The target is a MarR family transcriptional regulator from Alcaligenaceae, or possibly one domain of it. Its sequence is: MALELEMMQRVGRIYRTWARLFEAEVGIPGVRWRILLALGDEPVSQKQLVNSLDVDAATLTRHVKAMEKEGWVKRSMDPDDNRITNVLLTVEGKGFRAKTWHRRDAFLAKITIDLPEDEIHVLIATLDKIQARLCHVQFSL

The starting binder was a 114-residue nanobody, numbered here sequentially rather than by an antibody scheme: DVQLQESGGGLVQAGGSLRLSCAASGSFYNFYQAGWWRQAPGKEREFVARIAFTGFKLLADSVKGRFTISIDSAENTLALQMNRLKPEDTAVYYCFADTSPEYWGQGTQVTVSS

This is the structural model for those sequences.
């Protein structure tokens, strides 16, 4: 079992290092990046974002307000229910998302420069097997 | 340059099910989002569903509870499972993916008979 533990420890270190470096690279909290990725041309309610992003409503509202101040999003009342606050991505927000997405690609290229594509495919297949097994264990608990 | 190809359309009776698939020339993980729009004859194109890179899903109110959107990593396909189909769901369904720019498939016909 030592080899399996060693593998899982490496996966954990890679994820933690990636998360720290990505936030430092883009200059915003990860929650705001996930909001940008969730938004499109259709309105999304703050409640939908809370449920999907697994953050509390006050935390989500704080991030959305900060993003609105930056001009990346706009909030509005739903035309059919004024208790619902909808969030829309602005042109400026789309631009920031697109720029940040390309910076991520450049960063990924740096860390995979010595990894042949076929090795990456094998790794993905292996990680997918592990993930599927974890989901199976979860449903058995 | 990304190419998208829909499949799985056809004729089905009301109450039936269909599963649409969209294949891409590159990984669906290269897009912020991917999804489905539809257009009935004489109507404007209408949003159906999308899934973000992070797994966030949004469905139009008219299809909530009946349709499910997912990405199959192993086959690199975007899927739309359509259950309890109604005649109002009759339309051409288009696959959509966004990386700025946006890419669109050519569409697949879904016809729901009463």
């Amino acid at each position: 079992m030592a080899l399996e533990l060693e593998m899982m420890q490496r996966v954990g270190r890679i994820y933690r290092t990636w998360a720290r470096l990505f936030e430092a690279e883009v200059g915003i909290p990860g929650v705001r990046w996930r909001i940008l990725l969730a938004l499109g041309d259709e309105p999304v309610s703050q409640k939908q974002l809370v449920n999907s992003l697994d953050v509390d409503a006050a935390t989500l509202t704080r991030h959305v307000k900060a993003m609105e101040k930056e001009g990346w999003v706009k909030r509005s009342m739903d035309p059919d229910d004024n208790r619902i606050t909808n969030v829309l991505l602005t042109v400026e927000g789309k631009g920031f998302r697109a720029k940040t997405w390309h910076r991520r690609d450049a960063f990924l290229a740096k860390i995979t420069i010595d990894l042949p594509e076929d090795e990456i495919h094998v790794l993905i297949a292996t990680l997918d097997k592990i993930q599927a097994r974890l989901c199976h264990v979860q449903f058995s608990l | 340059d990304v190419q998208l190809q829909e499949s799985g359309g056809g004729l089905v009776q009301a109450g039936g099910s269909l599963r649409l698939s969209c294949a891409a020339s590159g990984s669906f993980y290269n897009f912020y989002q991917a999804g489905w729009w539809r257009q009935a004859p004489g109507k404007e194109r209408e949003f159906v569903a999308r899934i973000a890179f992070t797994g966030f899903k949004l469905l139009a109110d008219s299809v909530k509870g009946r349709f499910t959107i997912s990405i199959d990593s192993a086959e690199n396909t975007l899927a739309l499972q359509m259950n309890r189909l109604k005649p109002e769901d009759t339309a051409v369904y288009y696959c959509f993916a966004d990386t700025s720019p946006e890419y669109w498939g050519q569409g697949t016909q879904v016809t729901v008979s009463s």

The site on the target combined nonpolar helical residues (Leu37, Ala38, Trp101), an acidic loop (Asp41, Glu42) and nearby basic residues (Lys94, Arg97, Arg104). All structures, and every gain, loss or lack of change described, were computed rather than measured. Each step mutated the parent, the best design up to that point.

The first step was F31Y/Y32F/D98G. In the binder's CDR1, Phe31 had grazed target Trp101, while Tyr32 lay against Leu37, Arg97, Ala98 and Trp101. In CDR3, Asp98 had formed a salt bridge with target Arg97. The variant's predicted binding fell far short of the parent's. It could not be placed reliably on the target, and no single mutation could be blamed.

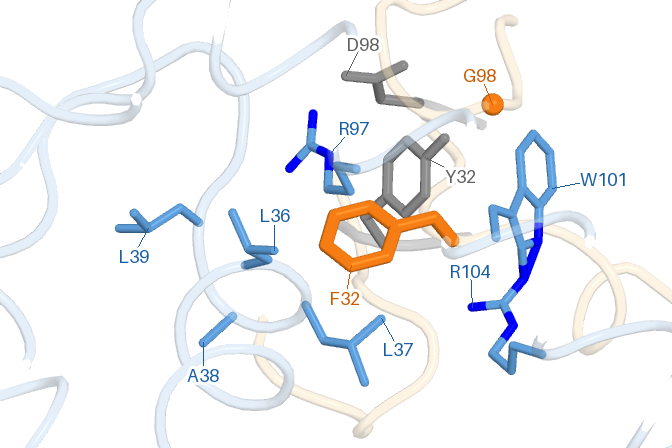
Y32F and D98G are shown near target Leu37, Arg97 and Trp101, with old side chains gray, new ones orange and target residues blue. Here and below, any dashes link polar atoms that lie close in one sampled model; a bond that most other predictions lack is treated as absent in the text.

E102D shortened a CDR3 glutamate that sat near the like charge of target Asp41. Predicted affinity stayed about the same, and the parent was kept. The aspartate remained close to Asp41, so any repulsion probably persisted.

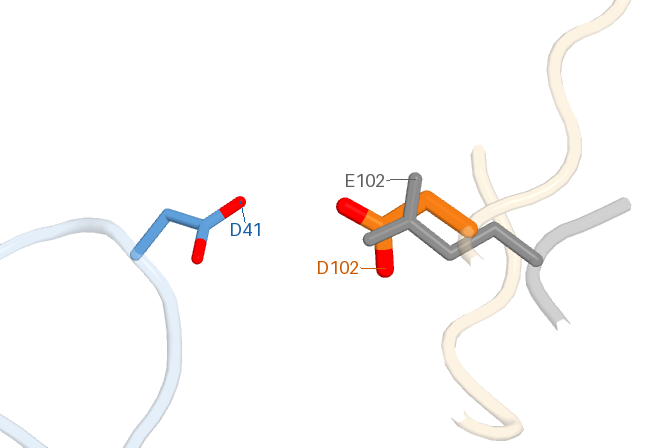
E102D is shown beside target Asp41.

R50K/D98Y/S100T altered three binder residues. Arg50, in CDR2, had hydrogen-bonded to the backbone of target Ala38 and paired with Glu42; Asp98 had paired with target Arg97; and Ser100 had brushed target Ala98. Together the mutations disfavored modelled binding. Lys50 kept both of arginine's interactions and Thr100 stayed peripheral, but Tyr98 exchanged the salt bridge for contacts with target Gly40 and Asp41. That exchange was a plausible cause, though it was not tested alone.

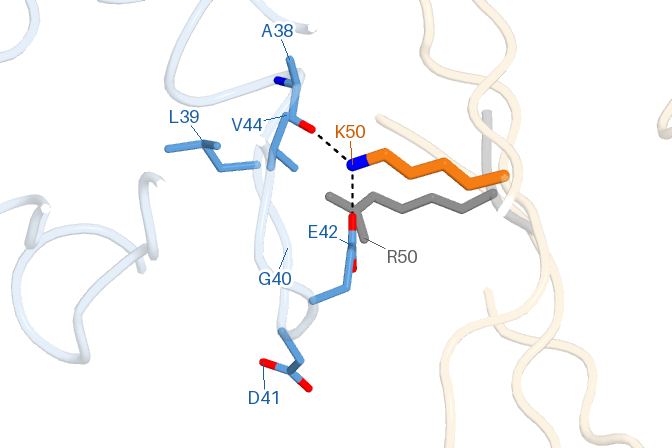
R50K is shown with target Ala38 and the loop containing Glu42.

The next change was Y32N, at the tyrosine resting on target Leu37, Arg97, Ala98 and Trp101. The computed outcome was a decline. Asparagine still touched Trp101 and hydrogen-bonded to it and to Arg104, but these bonds apparently could not replace the broad coverage of the ring.

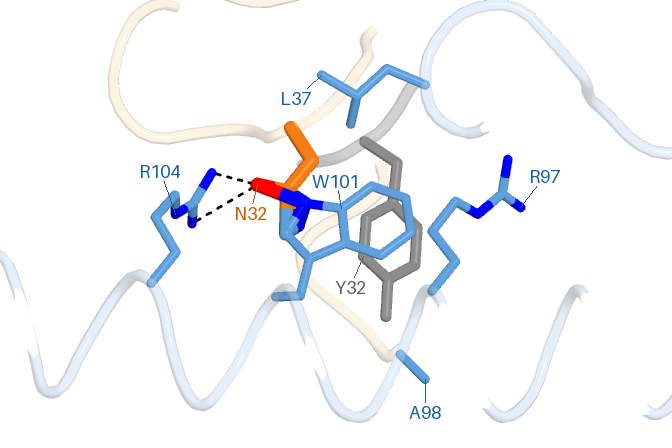
Y32N is shown among target Leu37, Arg97, Trp101 and Arg104.

T54I replaced a CDR2 threonine that leaned on target Leu37. The variant outperformed the parent in predicted binding and took its place. Isoleucine is more hydrophobic, which might suit this surface, yet it held no consistent target contact in this model. The contacts did not explain the gain.

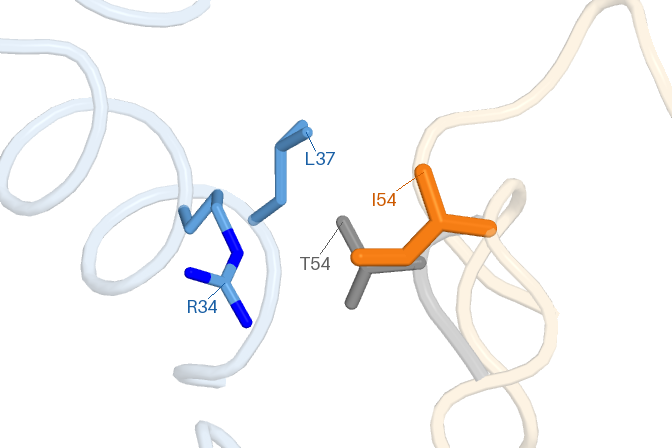
T54I is shown near target Arg34 and Leu37.

Q33I/F53T/S100V followed. In the parent, Gln33 hydrogen-bonded to the backbone of target Leu39, Phe53 skimmed target Arg104, and Ser100 lightly met target Lys94 and Ala98. Predicted affinity dropped sharply. Isoleucine's side chain cannot make that hydrogen bond, but with three mutations and no dependable model of the complex, the cause remained open.

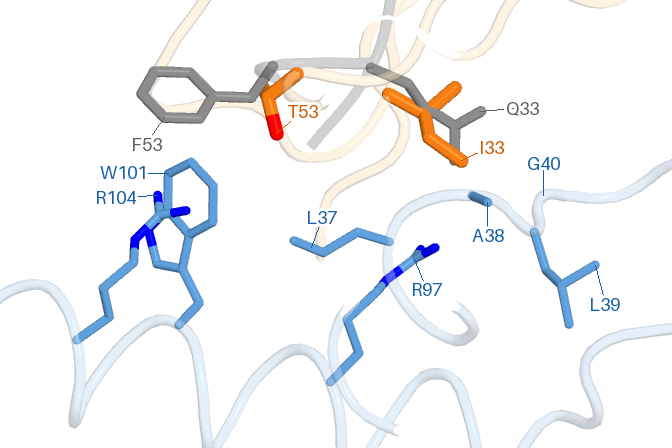
Q33I and F53T are shown with target Leu37, Leu39, Trp101 and Arg104.

F56L removed a CDR2 ring that lay against target Ala38 and Ser52. It had a roughly neutral influence on modelled binding and was not adopted. Leucine kept only the Ser52 contact, while binder Phe53 settled against target Leu37, perhaps compensating.

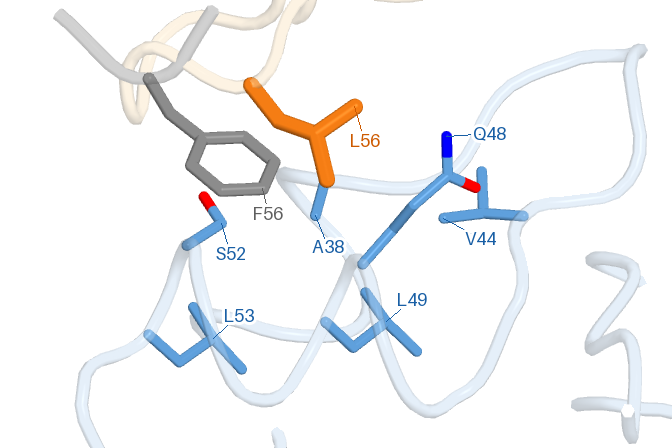
F56L is shown with target Ala38, Val44 and Ser52.

The binder then received F53V, at the CDR2 phenylalanine that only just reached target Arg104. The predicted result was an improvement, and the mutation joined T54I in the parent. Valine nestled against target Leu37 and Trp101, suggesting that a compact nonpolar side chain fitted this patch better than a bulky ring.

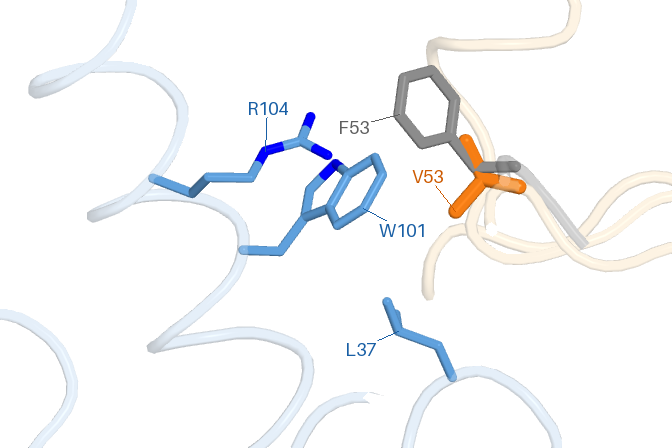
F53V is shown with target Leu37, Trp101 and Arg104.

F56I changed a ring that now contacted target Ala38, Val44, Gln48 and Ser52. In computed binding, the variant underperformed the parent. Isoleucine kept Ser52 but otherwise shifted to target Arg34 and Leu53. Since leucine had been tolerated in an earlier parent, branching next to the backbone may have mattered more than loss of the ring.

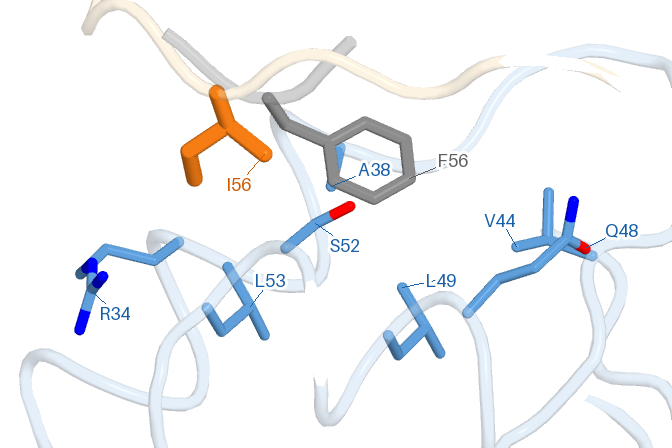
F56I is shown among target Arg34, Ala38, Val44, Ser52 and Leu53.

Y32E put an acid in place of the tyrosine covering target Leu37, Arg97 and Trp101. Predicted affinity went down steeply. Glutamate formed a salt bridge with Arg97 and still met Trp101, but lost Leu37. The ion pair probably did not repay the cost of stripping water from a charge in partly nonpolar surroundings.

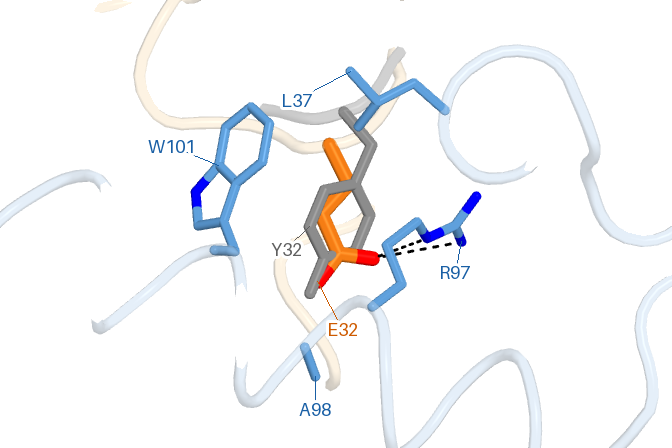
Y32E is shown with target Leu37, Arg97 and Trp101.

Y32Q replaced the same tyrosine with a neutral amide. This disfavored predicted binding, though less severely. Glutamine hydrogen-bonded to target Arg97 and touched Trp101. Like asparagine and glutamate, it lost Leu37, which supported the inference that this position needed a broad aromatic surface.

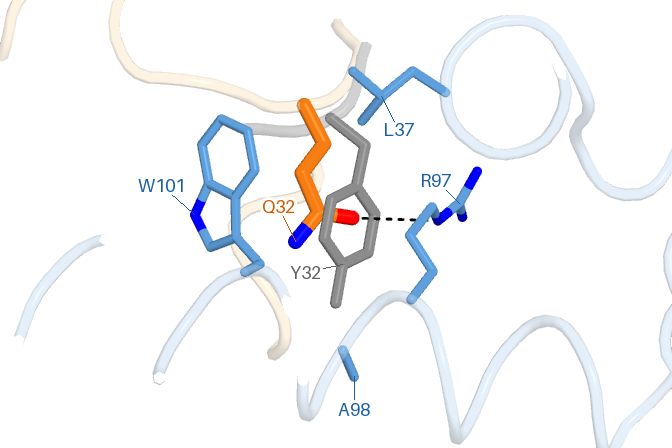
Y32Q is shown against target Leu37, Arg97 and Trp101.

The next step was Q33N/F56L/D98E. Binder Gln33 had bonded to the backbone of target Leu39, Phe56 had covered target Ala38, Val44, Gln48 and Ser52, and Asp98 had paired with target Arg97. Computed binding improved, and all three mutations were carried forward. Asn33 made only glancing contacts, and Leu56 rested on target Val44, Leu49 and Ser52. The longer Glu98 bridged to both Lys94 and Arg97 of the target, although it also approached Asp41. The added salt bridge may have helped, but its contribution was not isolated.

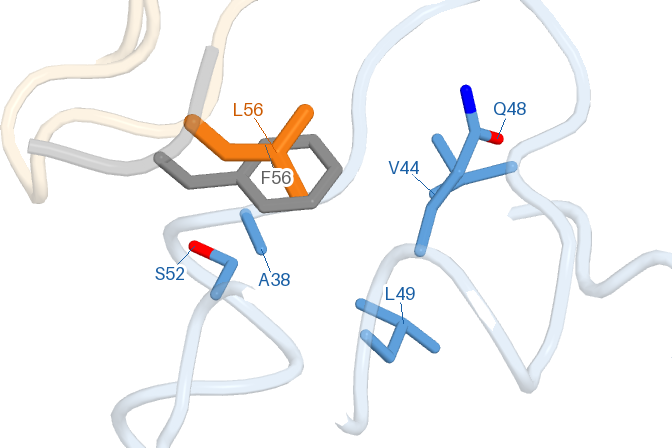
F56L is shown with target Val44, Leu49 and Ser52.

Y29R changed a CDR1 tyrosine at the fringe of target Trp101 and Arg104. The variant's predicted binding paralleled that of the parent, which was retained. Arginine merely brushed Trp101, consistent with a peripheral position.

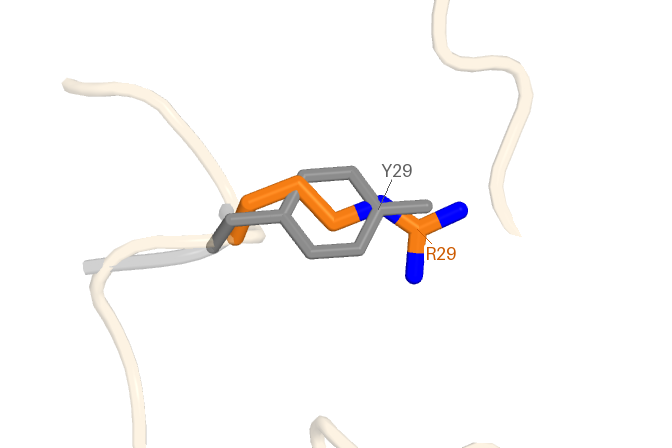
Y29R is shown with no target residue near enough to draw.

S100I enlarged the CDR3 serine that grazed target Ala98. Predicted affinity was essentially unchanged, and the parent stood. Isoleucine made the same faint contact, so its extra nonpolar surface apparently went unused.

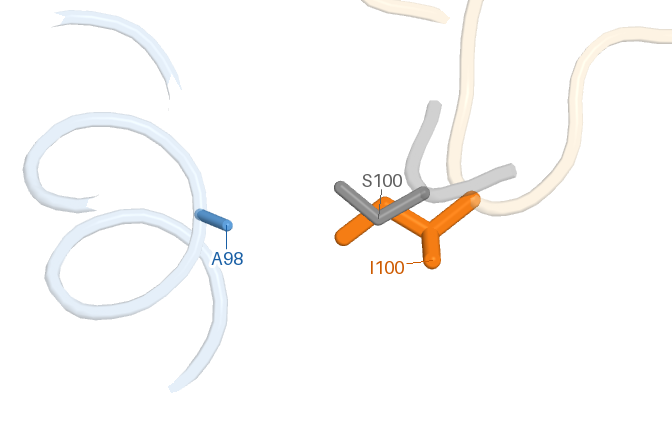
S100I is shown beside target Ala98.

F28L altered a CDR1 residue with no persistent target contact. Its influence on modelled binding was about neutral, and it was not kept. Leucine likewise did not engage the target.

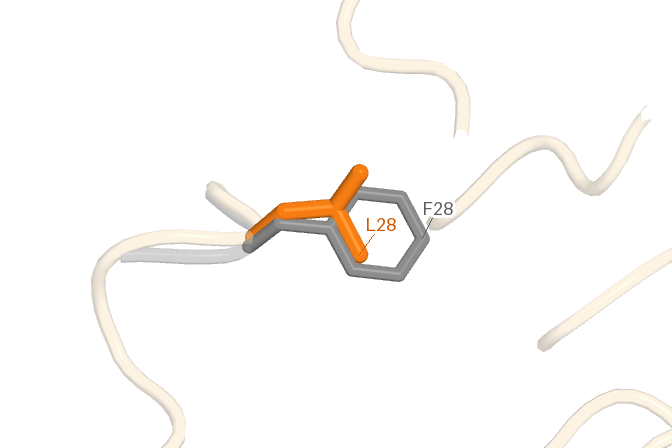
F28L is shown with no target residue within drawing distance.

A52S added a hydroxyl to a CDR2 alanine that sat against target Ala38. The computed outcome was no appreciable change, so alanine remained. Serine preserved the contact, suggesting that either small residue fitted.

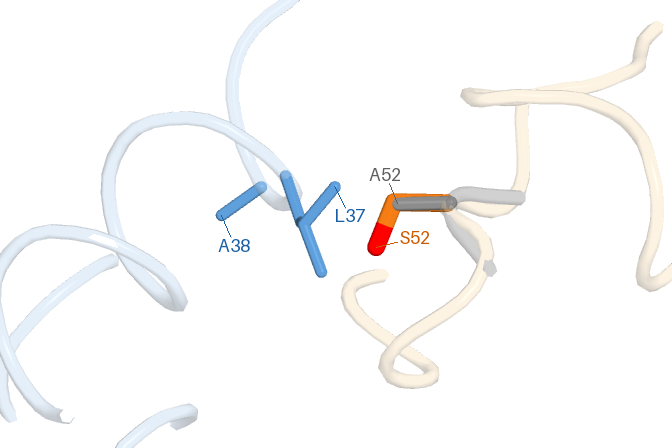
A52S is shown near target Leu37 and Ala38.

N30S/I54L/E98S touched all three CDRs. Binder Asn30 had skimmed target Trp101, Ile54 by now lay on target Leu37 and Ala38, and Glu98 had paired with target Lys94 and Arg97. The variant was predicted to bind far more weakly than the parent. Ser30 stayed marginal, Leu54 traded Ala38 for Arg34, and Ser98 lost steady contact with the target. Losing the salt bridges was a likely contributor, but the shift at position 54 could also have mattered.

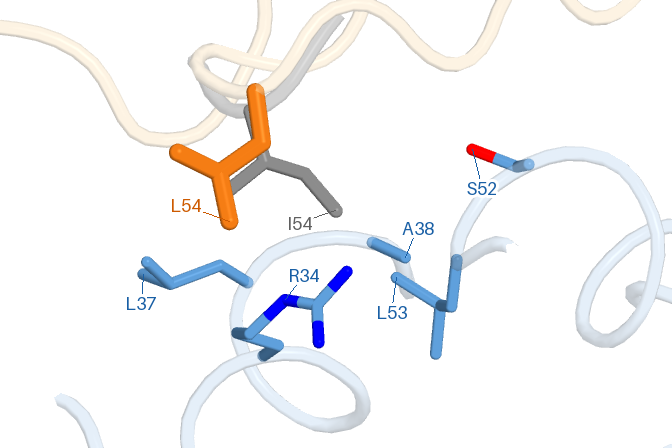
I54L is shown with target Arg34, Leu37 and Ala38.

The best design was therefore Q33N/F53V/T54I/F56L/D98E, with a confidently modelled interface and predicted binding far better than at the start. Its sequence was: DVQLQESGGGLVQAGGSLRLSCAASGSFYNFYNAGWWRQAPGKEREFVARIAVIGLKLLADSVKGRFTISIDSAENTLALQMNRLKPEDTAVYYCFAETSPEYWGQGTQVTVSS

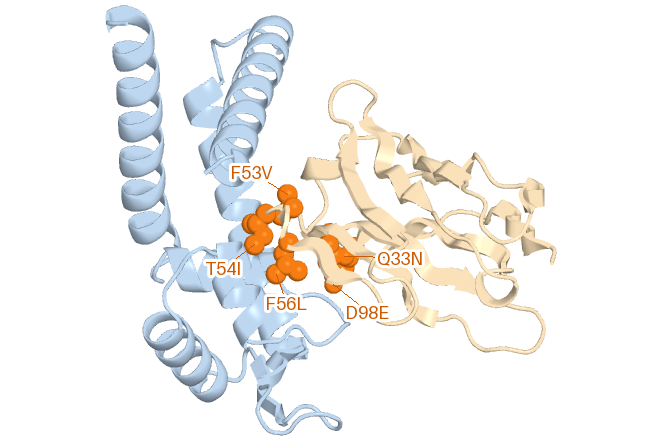
The final complex is shown with the target pale blue, the binder pale orange and side chains that differ from the start as orange spheres.

Against this target, the predictions favored nonpolar packing flanked by complementary charges. Binder Tyr32 covered target Arg97 and Trp101, while Val53 and Ile54, each beneficial as a single mutation, together met Leu37, Ala38 and Trp101. Binder position 52 accepted alanine or serine, and position 56 accepted leucine or phenylalanine near target Val44 and Ser52. A basic residue at binder position 50 paired with target Glu42, which framework Phe47 and Leu58 also contacted. An acid at binder position 98 paired with target Arg97, and glutamate reached Lys94 as well.

The predictions argued against replacing Tyr32 with a smaller polar residue, even one that gained a hydrogen bond or salt bridge, and against isoleucine at position 56. Every variant lacking the acid at position 98 also fared worse, although each carried other mutations. The single substitutions tried at binder positions 28, 29, 100 and 102 made little predicted difference.